# Nanobody substitutions against a HicA family toxin

The target is a type II toxin-antitoxin system HicA family toxin from Actinomycetes.

Target sequence: MVTEEPTRSVVRRLRKAGFARISTDGRHSKWAHPSGVWVAVPESHRMISPGVVRKINQTIQLSKDAMS

Starting nanobody, numbered sequentially along the chain: EVQLVESGGGLVQAGGSLRLFCAASGFTVSDYAVAWLRQAPGKRREWVATIMFTGFPMYADSVKDRFTISRDNAKNTVSLQMNSLKPEDTAIYFCARSNVSPYDPAATAKWYWGQGTQVTVSS

Computed backbone of the complex, before any changes:
């Protein structure tokens, strides 16, 4: 079961997976991987909702599959 | 039909510069992530640089600060400026497009490849 997480934990996970912050619009940041996959992260929030955490984890997995 | 045609490769001495070009047809370069990858003899293809649909560039650590990826939307081309070249940069360089777009952020990153252009850096 996926639970909410601190934003800093999610950001650290993205950085370790090779993602970079490529833009921000004040509410959300776009994080992209060299393979081209990307995900929006609501970095203005202290906690990231379980649904968004799940989507981020799925996108990280897609980036690993693209590089293999 | 999606096509990518690389050019600009050649022989250059260490410390020199080359500019590679990727002419794209069948798609608009600003709608997709476009990357340069390279393959040296006997090695696996390795990622070099990507320009995202937003224009944001990303680089492998081995080329950061020496290579610059850029895009010309009017000509529908992507280029790679390579400075301070080293013998270990010797490879066939491929231009590639992923399937990821602003409207499908987590699409499977399938690559369309060009034929490649040879870069040889002599010491």
């Amino acid at each position: 079961m996926v639970t909410e997480e601190p934003t800093r934990s999610v950001v650290r996970r993205l950085r370790k997976a090779g993602f970079a912050r490529i833009s921000t619009d004040g509410r959300h940041s776009k994080w992209a991987h060299p393979s081209g996959v990307w995900v929006a992260v609501p970095e203005s929030h202290r906690m990231i909702s379980p649904g968004v955490v799940r989507k981020i984890n799925q996108t990280i997995q897609l980036s690993k599959d693209a590089m293999s | 039909e999606v096509q990518l045609v690389e050019s600009g490769g050649g022989l250059v001495q260490a410390g020199g510069s080359l500019r590679l070009f990727c002419a794209a047809s069948g798609f608009t370069v600003s709608d997709y992530a476009v990357a340069w990858l390279r393959q040296a003899p006997g090695k696996r293809r390795e990622w070099v640089a990507t320009i995202m649909f937003t224009g944001f560039p990303m680089y492998a650590d081995s080329v950061k600060d020496r290579f610059t990826i850029s895009r010309d939307n009017a000509k529908n081309t992507v280029s790679l400026q390579m400075n301070s070249l080293k013998p270990e940069d010797t490879a066939i360089y491929f231009c590639a497009r992923s399937n990821v777009s602003p409207y499908d952020p987590a699409a499977t990153a399938k690559w369309y490849w060009g034929q490649g252009t040879q870069v040889t850096v002599s010491s």

All structures and binding outcomes here are computational predictions, not measurements.

## Candidate 1

Is F53Y/V100T favourable or unfavourable for binding?

Result: Neither; it is predicted to be neutral, so the starting design remains the current lead. In CDR2, Tyr53 still rests against target Trp38 and adds a hydrogen bond to target Lys30. In CDR3, Thr100 keeps valine's contacts and bonds to the target's Gly36 backbone. These bonds may only repay the cost of pulling the hydroxyls out of water.

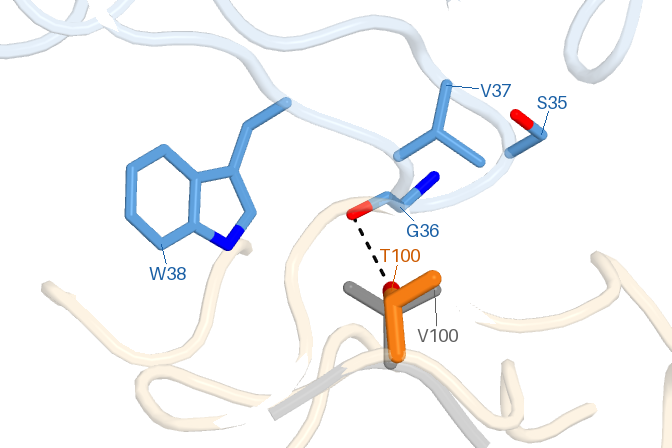
V100T beside target Gly36 and Val37, with the old side chain gray, the new one orange and target residues blue. The close-ups each come from a single predicted structure, whose polar contacts are dashed; some don't hold up in repeat predictions, and the text doesn't count them.

## Candidate 2

Will the target be bound less tightly after M52Y/T54I?

Result: Yes, less tightly, by prediction. In CDR2, Tyr52 retains methionine's contacts with target Ile22, Ala32 and Gly36 and adds hydrogen bonds to the target backbone, while Ile54 packs more closely on target Ile22. The added contacts do not explain the decline, and both substitutions are dropped.

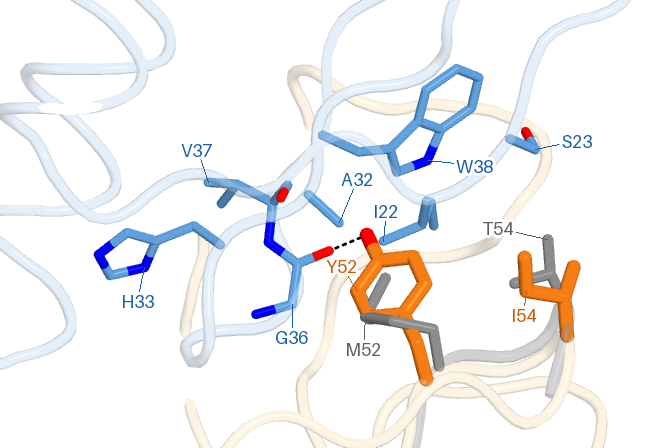
M52Y/T54I with target Ile22, Ala32, Gly36 and Val37.

## Candidate 3

Is P102R/P105S an upgrade over the current lead?

Result: Yes, it is a predicted upgrade, and both substitutions carry forward. Arg102, like the proline before it, only grazes target Trp38. Ser105 stays against that tryptophan but loses proline's backbone hydrogen bond to it. The contacts show no gain, though removing prolines might let CDR3 settle more comfortably.

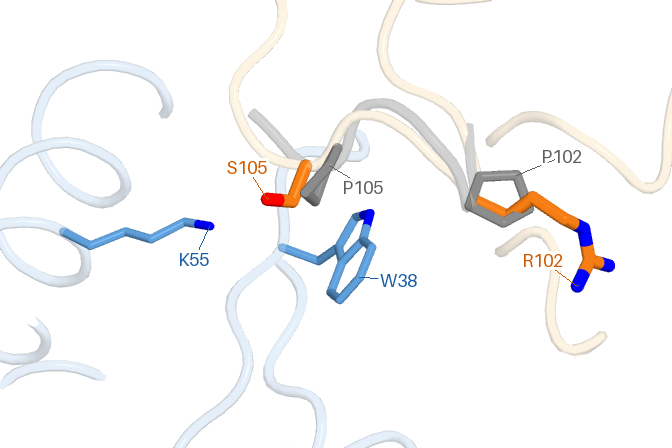
P102R/P105S near target Trp38 and Lys55.

## Candidate 4

Which binds more tightly, the F56D/S105D variant or the current lead?

Result: Neither; they look equivalent in the prediction, so the lead stands. In CDR2, Asp56 keeps contact with target Ile22 and adds hydrogen bonds to target Ser23, while binder Thr54 also meets that isoleucine. Asp105 trades packing on target Trp38 for a salt bridge to target Lys55. Gains and losses may cancel.

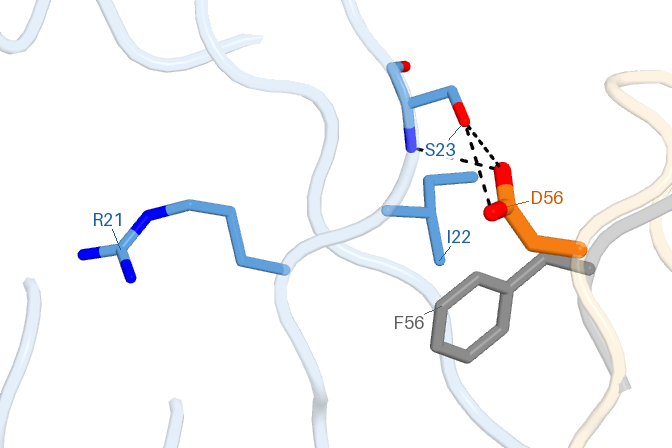
F56D beside target Arg21, Ile22 and Ser23.

## Candidate 5

Does A33T/W111H undermine what the current lead does well?

Result: Yes, predicted binding falls sharply, and the pair is discarded. In CDR1, Thr33 gains contact with target Gly36. In CDR3, Trp111 lies against target Ser35 and Met67 and hydrogen-bonds to the target's Ala66 backbone, whereas His111 only bonds to the Ser35 backbone. Losing the large ring may matter, but threonine could share the blame.

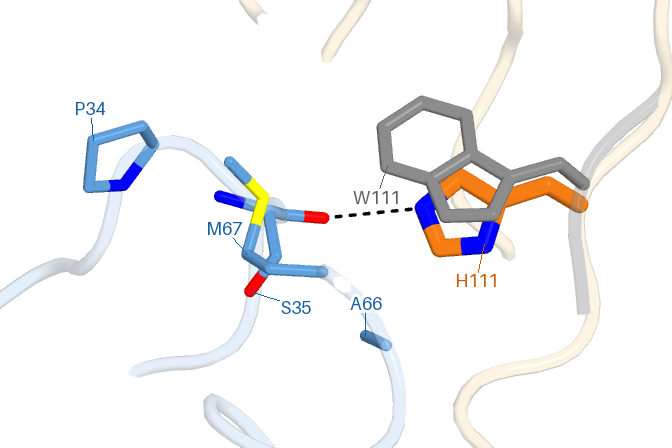
W111H among target Ser35, Ala66 and Met67.

## Candidate 6

What would you expect if M58G/S105Y were applied to the binder?

Result: Expect much weaker binding; the lead is unchanged. Met58 in CDR2 covers target Ala32, His33 and Pro34, and Ser105 meets target Trp38. The variant cannot be placed reliably, so its contacts are unknown. Glycine may leave a hydrophobic patch bare, or tyrosine may crowd CDR3.

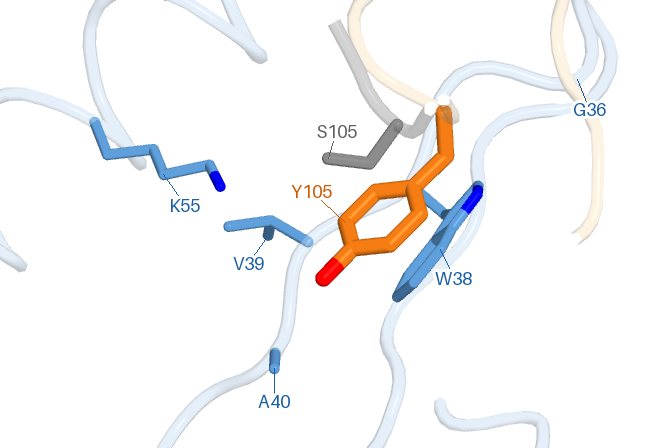
S105Y, overlaid on the lead's pose, near target Trp38 and Lys55.

## Candidate 7

Is F56S/R102M favourable or unfavourable for binding?

Result: Strongly unfavourable, as modelled, so neither is kept. Ser56 still touches target Ile22 and adds a hydrogen bond to its backbone, while Met102, like arginine, only brushes target Trp38. These contacts leave the large drop unexplained, especially as candidate 4 tolerates losing the Phe56 ring.

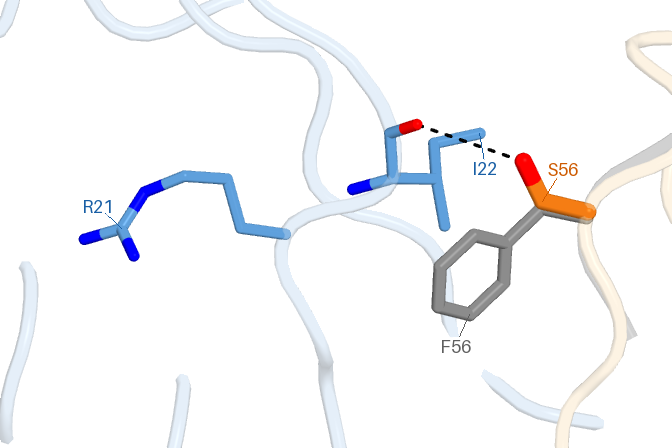
F56S beside target Arg21 and Ile22.

## Candidate 8

Will the target be bound less tightly after M58F/Y103G/A106P?

Result: No, more tightly, by prediction, and this becomes the current lead. Phe58 keeps methionine's contacts with target Ala32, His33 and Pro34 and extends to target Ala20 and Ile22. Gly103 and Pro106 hardly meet the target, and Ser105 loses its packing on target Trp38. The ring's broader hydrophobic coverage is a plausible cause, though loop reshaping may contribute.

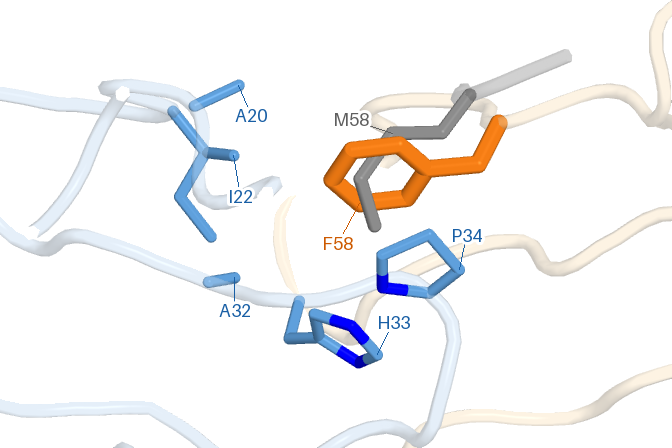
M58F with target Ala20, Ile22, Ala32, His33 and Pro34.

## Candidate 9

Is F58T/S98T an upgrade over the current lead?

Result: No, it is a large predicted downgrade and is set aside. Small, polar Thr58 probably cannot span the patch that phenylalanine covers. Ser98 in CDR3 only skims target Ser35 and Gly36, and with no dependable model of the variant complex, the role of Thr98 is unclear.

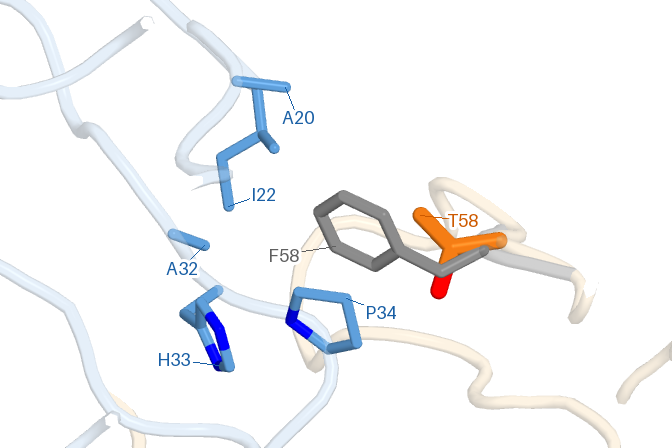
F58T, superimposed on the lead's pose, near target Ala20, Ile22 and Pro34.

## Candidate 10

Which binds more tightly, the F58M/S105N/P106K variant or the current lead?

Result: The lead is predicted to, and it stays. Met58 gives up target Ala20 and Ile22, Lys106 finds no lasting partner, and binder Phe53 loses target Lys30. Asn105 gains packing on target Val37 and Trp38, and both it and binder Ser98 hydrogen-bond to the target backbone, apparently without making up the difference.

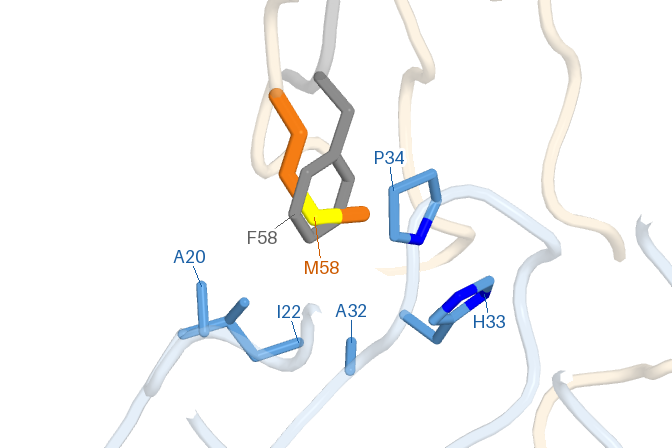
F58M with target Ala20, Ile22, Ala32 and Pro34.

## Candidate 11

Does A33T/T50I/F53M undermine what the current lead does well?

Result: Yes, computed binding suffers greatly, and none is retained. In the lead, Thr50 hydrogen-bonds to the target's Pro34 backbone, and Phe53 lies against target Lys30 and Trp38. Isoleucine lacks the hydroxyl, methionine lacks the ring, and Thr33 adds bulk near target Gly36. Any could matter, but the variant's placement is too uncertain to tell.

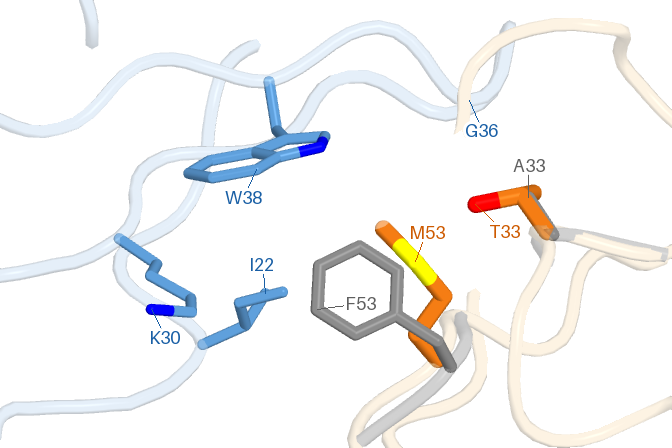
A33T/F53M, overlaid on the lead's pose, near target Lys30, Gly36 and Trp38.

## Candidate 12

What would you expect from applying A33T/T54I?

Result: Expect weaker binding, most likely, so the lead holds. Thr33 presses on target Gly36, which alanine scarcely reaches, and Ile54 contacts target Ile22 as threonine does. Binder Phe53 loses target Lys30, suggesting that extra bulk disturbs the neighbouring fit.

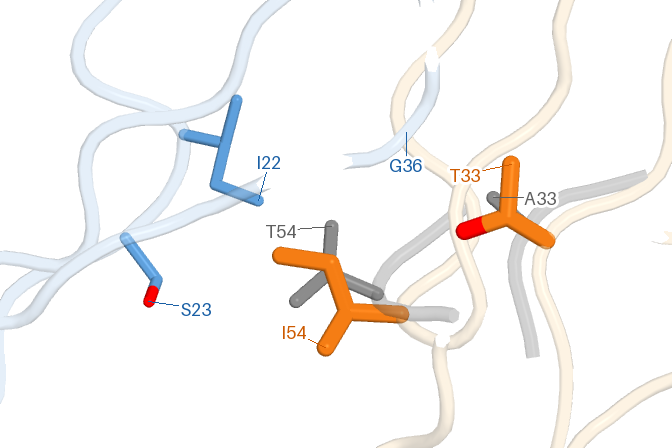
A33T/T54I beside target Ile22, Ser23 and Gly36.

## Candidate 13

Is F56Y/W111Y favourable or unfavourable for binding?

Result: Neither; the prediction looks neutral, leaving the lead in place. Tyr56 preserves phenylalanine's contacts with target Ala20 and Ile22. Tyr111 exchanges packing on target Ser35 for a hydrogen bond to its backbone. Both sites seem to accept another large aromatic ring.

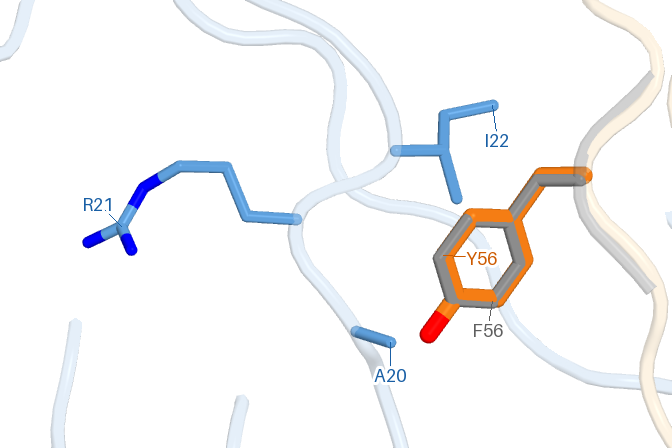
F56Y beside target Ala20, Arg21 and Ile22.

## Candidate 14

Will the target be bound less tightly after F58M/A107R?

Result: Yes, modelled binding is weaker, and the pair is dropped. Met58 again loses target Ala20 and Ile22. Arg107, like alanine, only grazes target Leu62, while binder Ala109 gains target Ala66. The repeated loss supports a role for the Phe58 ring without isolating it.

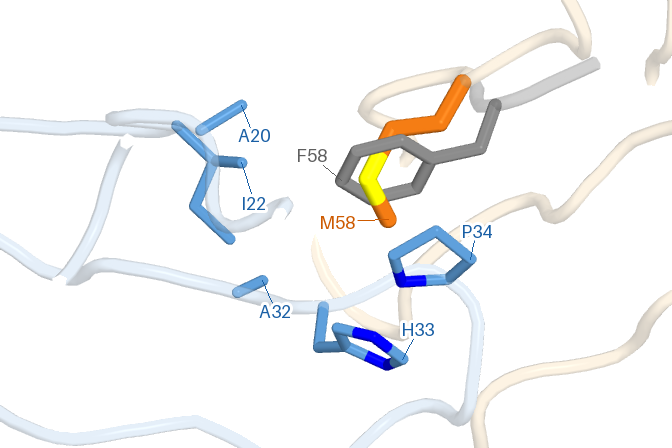
F58M near target Ala20, Ile22 and His33.

## Candidate 15

Is V100G/S101G an upgrade over the current lead?

Result: Yes, it is a computed upgrade and becomes the lead. Gly100 surrenders most of valine's contact with target Gly36 and Val37, while Gly101 keeps its backbone hydrogen bond to target Trp38. Binder Ser98 now bonds to the target's Ser35 backbone, and binder Ala109 meets target Ala66. Glycine's flexibility may let CDR3 seat better overall.

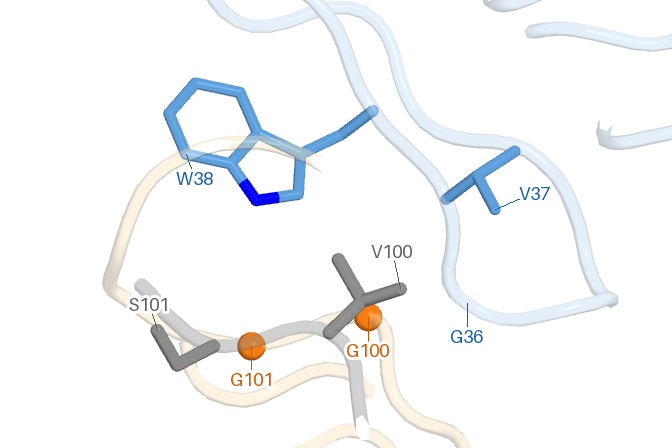
V100G/S101G alongside target Gly36, Val37 and Trp38.

## Candidate 16

Which binds more tightly, the F58Y/S105N variant or the current lead?

Result: The lead does, by a wide predicted margin, and is retained. Tyr58 hydrogen-bonds to the backbones of target Ala20 and Ala32 but loses packing on target Ile22 and Ala32. Asn105 keeps serine's bond to the target's Trp38 backbone and adds contact with target Val37. The hydroxyl may displace the ring, though asparagine's share is unknown.

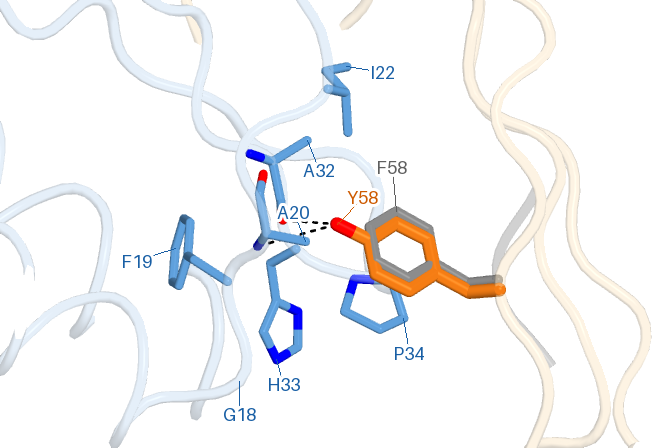
F58Y with target Ala20, Ile22, Ala32 and Pro34.

## Candidate 17

Does T108L/W111L undermine what the current lead does well?

Result: Yes, predicted binding weakens, and neither is adopted. Leu108 packs on target Leu62, which threonine only skims, but Leu111 loses tryptophan's contact with target Ser35. Binder Ser105 and Ala109 also lose their holds on target Trp38 and Ala66, respectively, suggesting a wider loosening of CDR3.

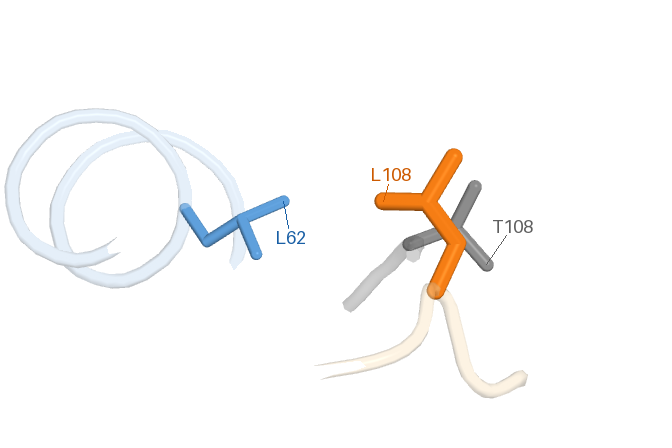
T108L beside target Leu62.

## Which design comes out best?

Candidate 15, carrying M58F/V100G/S101G/P102R/Y103G/P105S/A106P, has a confidently modelled interface and is predicted to bind far better than the starting nanobody.

Final sequence: EVQLVESGGGLVQAGGSLRLFCAASGFTVSDYAVAWLRQAPGKRREWVATIMFTGFPFYADSVKDRFTISRDNAKNTVSLQMNSLKPEDTAIYFCARSNGGRGDSPATAKWYWGQGTQVTVSS

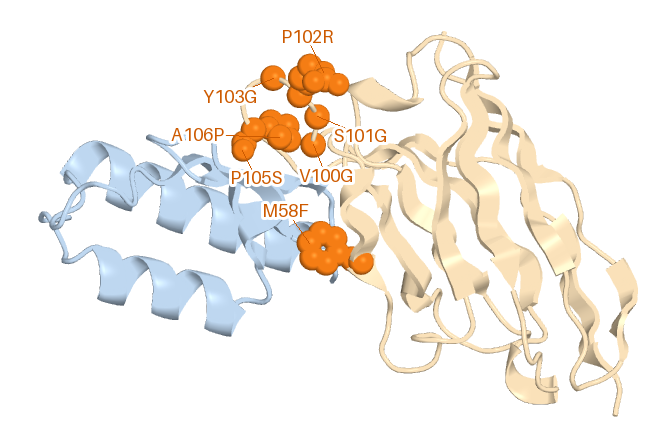
The final complex, with the target pale blue, the binder pale orange and side chains that differ from the start as orange spheres.

## What does this target want from a binder?

The predictions favour hydrophobic coverage of target Ala20, Ile22, Ala32 and Pro34, supplied by binder Phe58 with Met52, Phe56 and framework Trp47. Binder Thr50 offers a small polar side chain to the target's Pro34 backbone, while aromatic rings at binder positions 53 and 111 meet target Trp38 and Ser35, respectively.

In CDR3, they favour small residues: glycine at 100, with Ser98, Gly101, Gly103 and Ser105 forming hydrogen bonds at target Ser35 and Trp38.

Because every candidate combines substitutions, individual preferences remain inferences. The predictions argue against shrinking binder Phe58 or giving it a hydroxyl, placing histidine or leucine at 111, and introducing Thr33 or Ile54. Extra hydrogen bonds are no guarantee of improvement, particularly when they come at the expense of packing.